# Substitutions in a nanobody designed against a DUF503 protein

The target is a bacterial DUF503 domain-containing protein.

Target sequence: MMIGLLEIDLFSEQFHSLKEKRRLLSSLKERLKHKFNIAVVESAYQDLWQQAQLSVVSLGPNRSILENTFKQIEDFIFLNYALQISKINIRYF

Starting nanobody (VHH), numbered sequentially along the chain: QVQLVESGGGLVQAGGSLRLSCAASGLSGIISYAGWFRQAPGKEREFVAAIKSNGKAYYADSVKGRFTISRDNSKNTQYLQMNSLKPEDTAVYYCAALFTYSGRRGGARSYWGQGTQVTVSS

This is the structural model for those sequences.
């Protein structure tokens, strides 16, 4: 049994207010929670309108399954949202 | 250090065709997805097409059957063939790529081009 933490830094020049950012992030978080068995929060840059960090936690039987889940999350973001993924950090416990 | 440069945009009549190119330079990883997004005036940027490193392609419903994405791995270049163009295809088209890094830098990062204008006249 293993815990994985995925931290994703996101950027979009399209956000012109915090309200726009929060609407998109709320949609993204909702869809991620619906599609994956995870917990997700905005974990940094809450006061910046063009930047965000999402932190995702998942529990799984081994590292390979967690790595696959996180790869699918990265792909989902890339395919469904016009957001730049500027940094990915992954830790296992 | 990674740069993506689009080319091939322009003005075309409805029903016409256009081929967009996107050349990648400064590579330090493997491109796991290459893709195209577009933004029409007053609209949000939207997904158009992507191709995975294994050759599987994905399309937005609005372009399926009309657009074809491809890659030339030897040139680090991706292409979007756009056929049967409609006025609603008018937008700035952005290429994007999702890089996967192995070894000590592990993880993923996406990069975006500056965009190329496509205008479809009726």
């Amino acid at each position: 049994m293993m815990i994985g933490l995925l931290e994703i830094d996101l950027f979009s020049e399209q956000f012109h207010s915090l309200k726009e950012k929060r609407r998109l992030l709320s949609s993204l978080k909702e869809r991620l929670k619906h599609k994956f068995n995870i917990a997700v929060v905005e974990s940094a840059y809450q006061d910046l309108w063009q930047q965000a960090q999402l932190s995702v936690v998942s529990l799984g039987p081994n590292r390979s399954i967690l790595e696959n889940t996180f790869k699918q999350i990265e792909d989902f973001i890339f395919l469904n949202y016009a957001l730049q993924i500027s940094k990915i950090n992954i830790r296992y416990f | 250090q990674v740069q993506l440069v689009e080319s091939g945009g322009g003005l075309v009549q409805a029903g016409g065709s256009l081929r967009l190119s996107c050349a990648a330079s400064g590579l330090s990883g493997i491109i796991s997805y290459a893709g195209w997004f577009r933004q029409a005036p007053g609209k949000e940027r939207e997904f158009v097409a992507a191709i995975k490193s294994n050759g599987k392609a994905y399309y937005a419903d609005s372009v399926k059957g009309r657009f074809t994405i491809s890659r030339d791995n030897s040139k680090n270049t991706q292409y979007l063939q756009m056929n049967s163009l409609k006025p609603e295809d008018t937008a700035v088209y952005y290429c994007a790529a999702l890089f996967t890094y192995s070894g000590r830098r592990g993880g993923a990062r996406s990069y975006w081009g500056q965009g190329t204008q496509v205008t479809v006249s009726s």

All structures and binding outcomes here are computed estimates, and none has been tested by experiment.

## 1. A50P

The starting design is the first incumbent, the design a candidate has to beat. Its Ala50, in CDR2, only grazes Leu79 on a target helix. What is the verdict on A50P: tighter, looser or the same predicted binding?

Result: Looser. The candidate has no reliable modelled position on the target, so contacts cannot explain the loss. Proline restricts the backbone and lacks an amide hydrogen, which may disturb the nanobody's local fold.

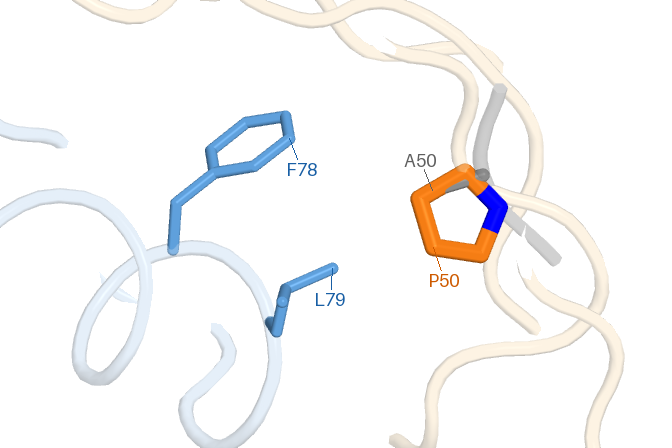
A50P is shown with the old side chain in gray, the new one in orange, and target Phe78 and Leu79 in blue. In every panel, a dashed line is a polar contact in that particular model; a bond that most other predictions lack is treated as absent in the text.

## 2. L98E

Leu98, in the binder's CDR3, rests against Phe78 on the target helix. Does predicted binding get worse or better with L98E?

Result: Worse, most likely. No convincing complex emerges. A plausible reason is that glutamate brings a charge, which is costly to bury, to an aromatic surface that suits a hydrocarbon side chain.

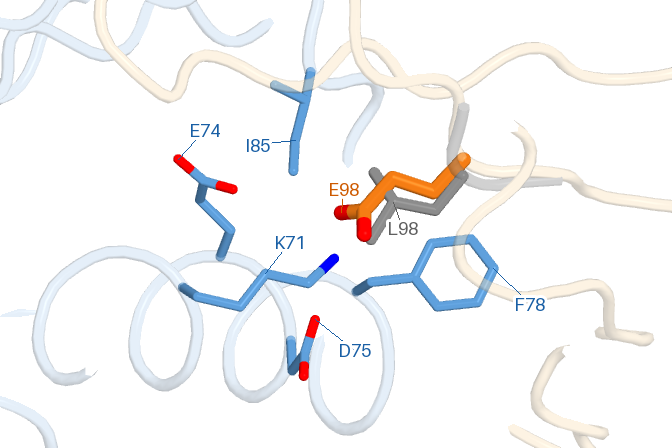
L98E is overlaid on the earlier design's pose, with target Lys71, Glu74, Asp75, Phe78 and Ile85.

## 3. Y33I

Tyr33, in CDR1, hydrogen-bonds to target Asp75 and lies against Asp75, Phe78 and Leu79 on the helix. Is Y33I predicted to be a stronger binder than the incumbent?

Result: Yes, much stronger, and it becomes the incumbent. Ile33 gives up the hydrogen bond but keeps the same packing partners, while binder Lys52 gains a salt bridge to target Asp75. The smaller, nonpolar side chain may fit the helix better and leave the aspartate free to pair with lysine.

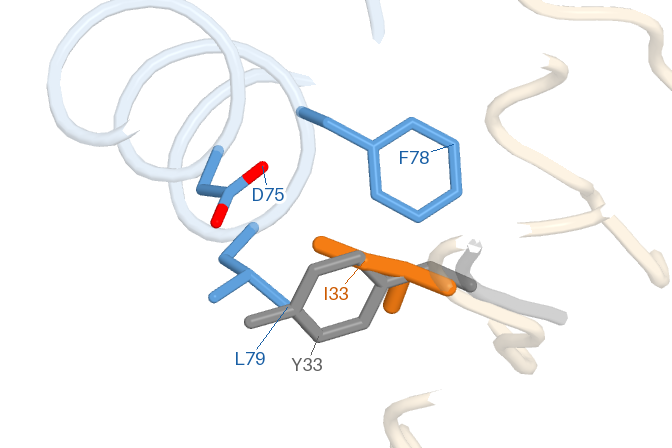
Y33I is shown with target Asp75, Phe78 and Leu79.

## 4. A108K

Ala108, in CDR3, has only marginal contact with target Glu74, Ile85, Lys87 and Ile88. Does predicted binding rise after A108K?

Result: No, it stays about flat, and alanine is kept. Lys108 meets target Glu74 and Ile88 and forms a salt bridge with the glutamate, but it also approaches the target's positive Lys71. Attraction and repulsion may roughly cancel.

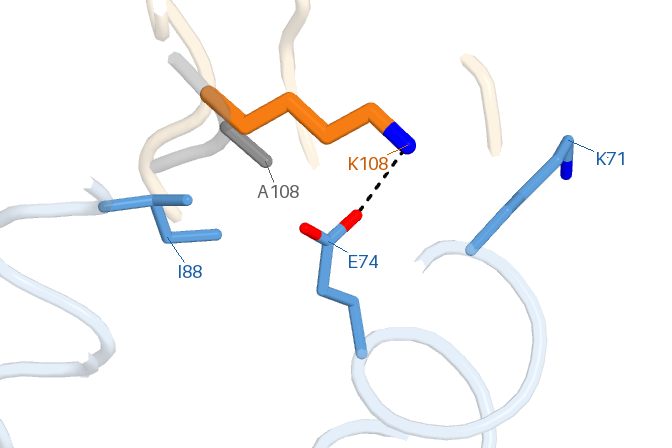
A108K is shown with target Lys71, Glu74 and Ile88.

## 5. S110D

Ser110, in CDR3, sits against target Phe78. Both its backbone and its side chain hydrogen-bond to the backbone of Ile85 in a target strand. Is S110D expected to be worse at binding than the incumbent?

Result: Yes, far worse. The modelling finds no dependable bound arrangement. Aspartate is larger than serine and lacks its hydroxyl donor, so it probably fits poorly this close to the target's backbone.

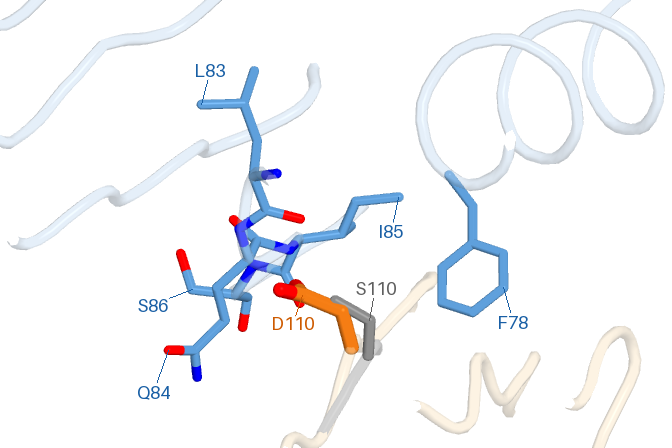
S110D is overlaid on the earlier design's pose, with target Phe78 and Leu83 through Ser86.

## 6. L98Q

Binder Leu98 leans on target Phe78, and this substitution puts a neutral amide in its place. What is the verdict on L98Q: tighter, looser or the same modelled binding?

Result: Looser. Gln98 still contacts target Phe78 and adds a hydrogen bond to Asp75. That bond apparently does not make up for losing leucine's nonpolar surface beside the ring.

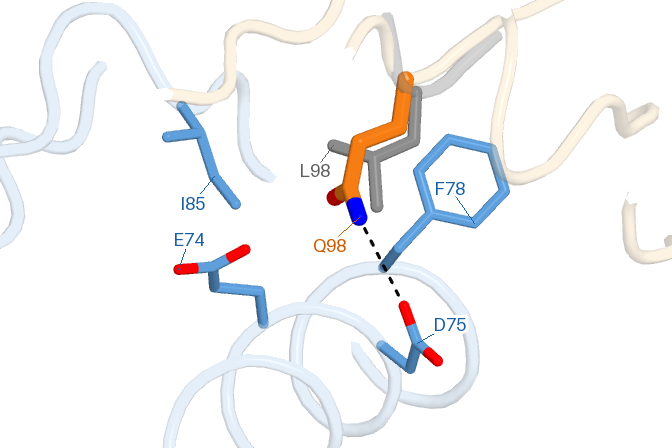
L98Q is shown with target Glu74, Asp75, Phe78 and Ile85.

## 7. R105G

Arg105, in CDR3, just brushes target Ile88 and Ile90. Does predicted binding get worse or better with R105G?

Result: Most likely neither, so the incumbent stays. Gly105 makes no lasting contact with the target. Since the whole side chain can go with little effect, the arginine probably contributes little.

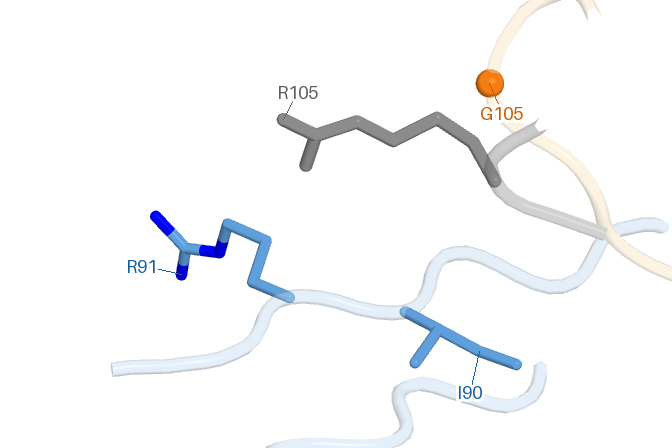
R105G is shown with target Ile90 and Arg91.

## 8. I33H

The incumbent's Ile33 nestles against target Asp75, Phe78 and Leu79. Is I33H computed to be a stronger binder?

Result: No, weaker. His33 hydrogen-bonds to target Asp75 and stays against Asp75 and Phe78, but loses Leu79. As with tyrosine, a ring that bonds to the aspartate seems less useful here than a compact aliphatic group.

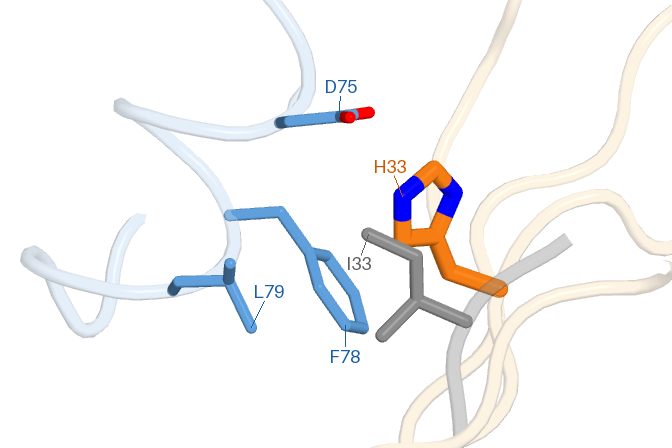
I33H is shown with target Asp75, Phe78 and Leu79.

## 9. R105N

Binder Arg105 lies at the fringe of the interface, in faint contact with target Ile88 and Ile90. Does predicted binding rise after R105N?

Result: No, it stays roughly level, and the substitution is not kept. Asn105 only skims target Arg63 and Ile90. Arginine, glycine and asparagine fare alike, which suggests a tolerant position.

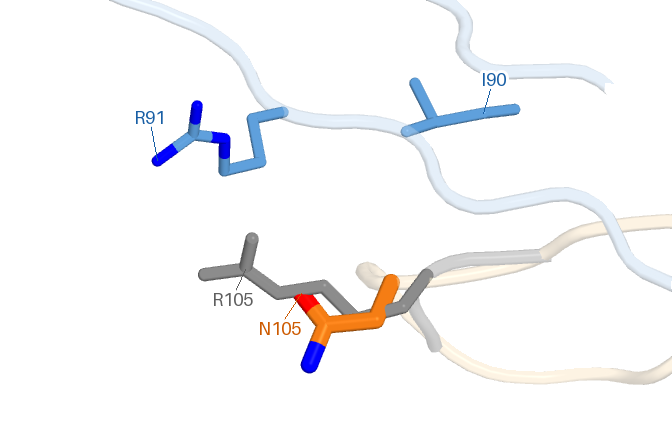
R105N is shown with target Ile90 and Arg91.

## 10. L98A

This candidate trims binder Leu98, which contacts target Phe78, to a methyl side chain. Is L98A predicted to be worse at binding than the incumbent?

Result: Yes, it is worse. Ala98 still touches target Phe78, but binder Ile33 loses its packing against target Asp75. Alanine probably underfills the space, and the effect appears to spread to a neighbouring loop.

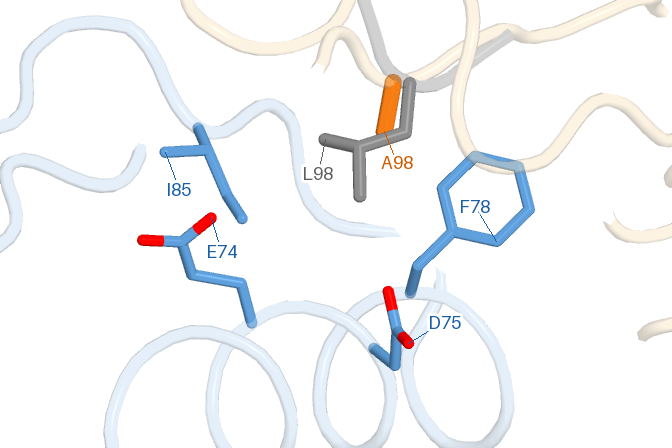
L98A is shown with target Glu74, Asp75, Phe78 and Ile85.

## 11. S110E

Binder Ser110 touches target Phe78 and hydrogen-bonds to the backbone of target Ile85. What is the verdict on S110E: tighter, looser or the same predicted binding?

Result: Much looser. The candidate cannot be placed on the target with confidence. Glutamate's longer reach does not rescue the acidic group, which suggests that this site has little tolerance for added bulk, charge or both.

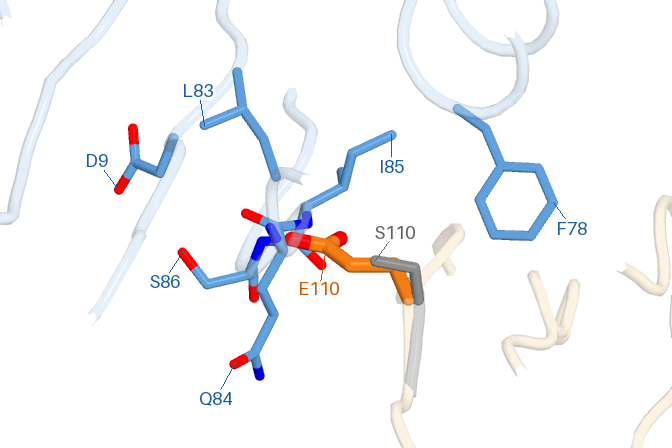
S110E is overlaid on the earlier design's pose, with target Asp9, Phe78 and Leu83 through Ser86.

## 12. R109W

Arg109, in CDR3, lies along Ser86 of the target strand. Does modelled binding get worse or better with R109W?

Result: Far worse, most likely. There is no trustworthy complex from which to read a cause. One possibility is that a broad, rigid indole cannot lie where flexible arginine does, and so upsets the backbone pairing of neighbouring binder Ser110.

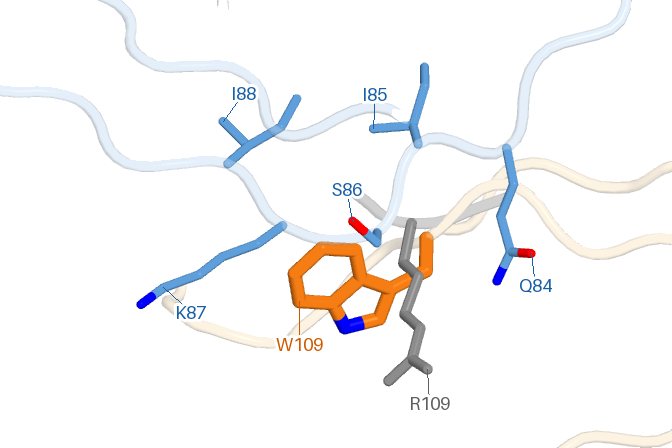
R109W is overlaid on the earlier design's pose, with target Gln84 through Ile88.

## 13. S32R

In the incumbent, Ser32 of CDR1 makes only glancing contact with Lys71 on the target helix. Is S32R predicted to be a stronger binder?

Result: Yes, stronger, and the new incumbent carries Y33I+S32R. Arg32 rests against target Lys71 and forms salt bridges with Glu74 and Asp75. Its length probably lets it deliver a positive charge to this acidic pair, despite the nearby lysine.

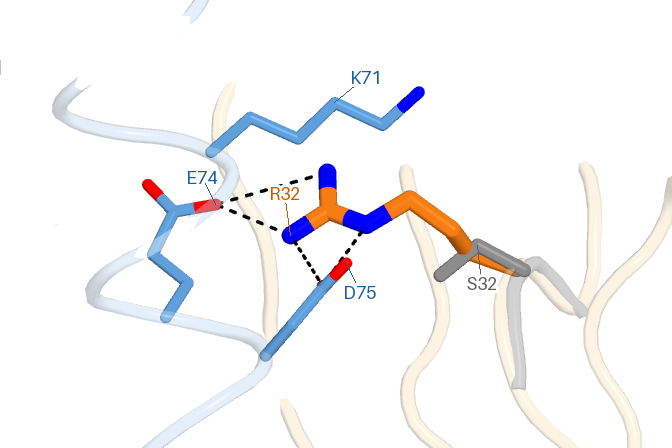
S32R is shown with target Lys71, Glu74 and Asp75.

## 14. S110Q

Binder Ser110 still sits beside target Phe78, bonded to the backbone of target Ile85. Does predicted binding rise after S110Q?

Result: No, it falls sharply. Gln110 keeps the backbone pairing with target Ile85, contacts Phe78 and Ile85, and makes hydrogen bonds to Gln84 and the backbone of Leu83. Binder Tyr58 and Leu98 also gain contacts, with target Leu79 and Glu74 respectively.

These additions do not explain the fall, but serine's side-chain bond to the target's Ile85 backbone is gone. Because glutamine is neutral, size or the missing hydroxyl accounts for the losses at this position better than charge alone.

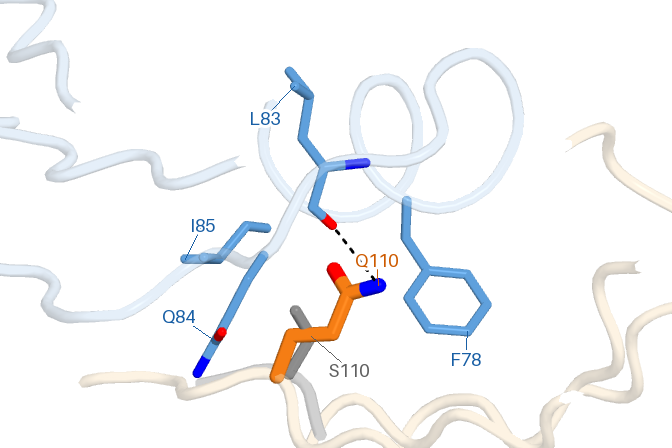
S110Q is shown with target Phe78, Leu83, Gln84 and Ile85.

## 15. G106N

Gly106, in CDR3, has no persistent contact with the target. Is G106N expected to be worse at binding than the incumbent?

Result: No, it is about equivalent, and glycine stays. Asn106 does not engage the target either, so this part of the loop seems to accept a side chain without benefiting from it.

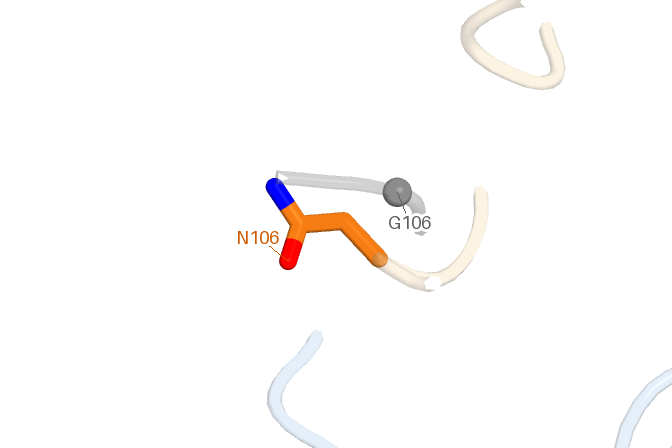
G106N is shown with no target residue near enough to draw.

## 16. L98F

Binder Leu98 now fits against both Asp75 and Phe78 of the target. What is the verdict on L98F: tighter, looser or the same computed binding?

Result: Looser. Phe98 reaches target Glu74, Phe78, Ile85 and Ile88 but leaves Asp75, and binder Arg109 loses a hydrogen bond to the backbone of target Ser86. The larger ring may nudge CDR3 out of its preferred alignment with the strand.

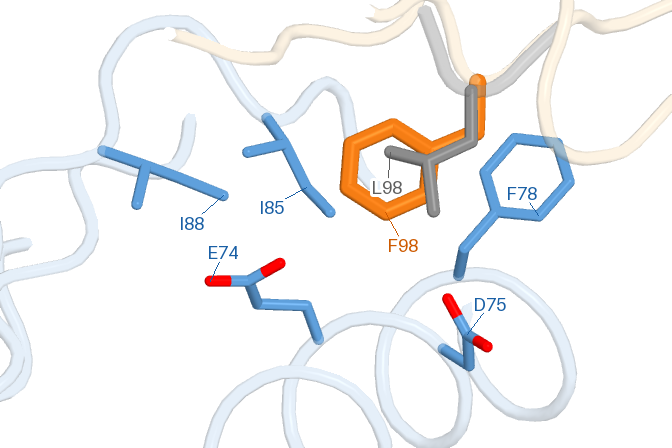
L98F is shown with target Glu74, Asp75, Phe78, Ile85 and Ile88.

## 17. L98I

This candidate swaps binder Leu98, in contact with target Asp75 and Phe78, for its isomer. Is L98I predicted to be a stronger binder than the incumbent?

Result: No, weaker. Ile98 touches target Glu74 and Phe78. Binder Arg32, Lys52 and Tyr58 gain packing against target Glu74, Asp75 and Leu79 respectively, but binder Ser110 loses its contact with Phe78. Isoleucine branches closer to the backbone than leucine, so shape seems to matter even at equal size.

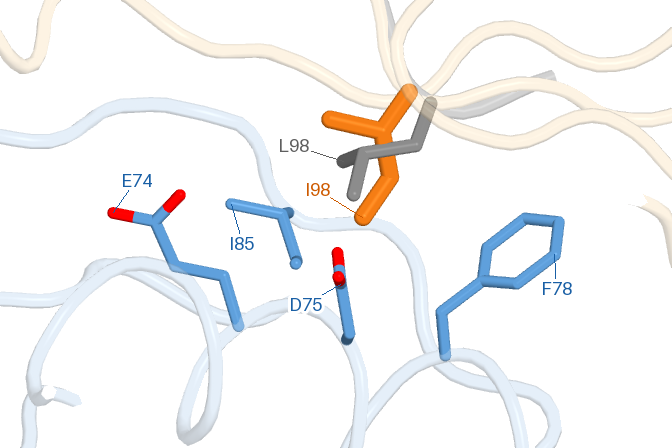
L98I is shown with target Glu74, Asp75, Phe78 and Ile85.

## 18. I33N

Binder Ile33 covers Asp75, Phe78 and Leu79 on the target helix. Does predicted binding get worse or better with I33N?

Result: Much worse, most likely. Asn33 hydrogen-bonds to target Asp75 but keeps its packing only with Phe78, while binder Phe37 picks up target Tyr81. A small polar amide is probably a poor cover for this largely hydrophobic patch.

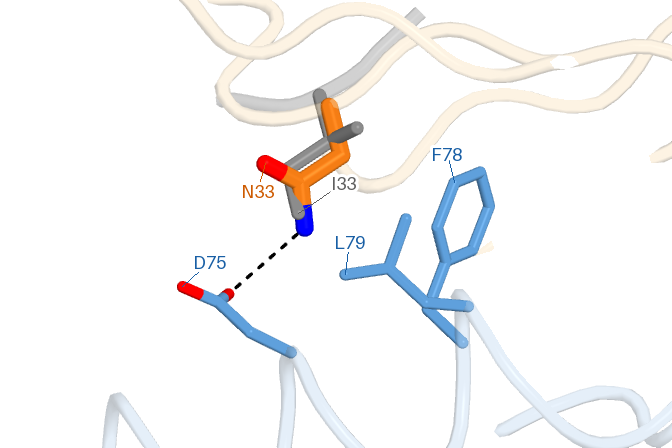
I33N is shown with target Asp75, Phe78 and Leu79.

## The resulting design

The best design overall is Y33I+S32R. It is predicted to bind far better than the starting nanobody, although its interface is modelled with only moderate confidence.

Final sequence: QVQLVESGGGLVQAGGSLRLSCAASGLSGIIRIAGWFRQAPGKEREFVAAIKSNGKAYYADSVKGRFTISRDNSKNTQYLQMNSLKPEDTAVYYCAALFTYSGRRGGARSYWGQGTQVTVSS

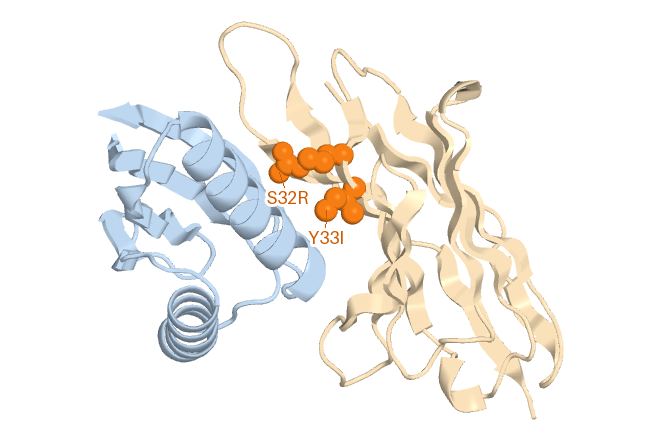
The whole final complex is shown with the target in pale blue, the binder in pale orange, and the Y33I+S32R side chains as orange spheres.

## What this target wants from a binder

The predictions favor closely fitted nonpolar side chains around target Phe78, which meets binder Ile33, Ala96 and Leu98. At position 33, isoleucine outperforms tyrosine, histidine and asparagine, even though each of those hydrogen-bonds to target Asp75. At position 98, leucine is preferred to smaller, larger, differently branched, polar and acidic replacements.

They also favor positive side chains facing the helix's acidic residues: binder Arg32 pairs with target Glu74 and Asp75, and binder Lys52 with Asp75. Placement seems to matter, since lysine at binder position 108 also reaches Glu74 yet brings no predicted gain.

Along the target strand, the predictions favor a small serine at binder position 110, bonded to the backbone of Ile85, and arginine at 109 against Ser86. Aspartate, glutamate or glutamine at 110 and tryptophan at 109 all carry large predicted penalties.

The framework completes the modelled interface, though these contacts are not probed by substitution. Binder Phe37, Arg45 and Trp112 gather around target Ala82, while binder Gln39 hydrogen-bonds to target Gln14 and Arg45 pairs with target Glu13.

The predictions disfavor proline at binder position 50 and are indifferent to the changes tried at 105 and 106. They favor preserving the fit at 33, 98 and 110 over trading it for extra hydrogen bonds or contacts.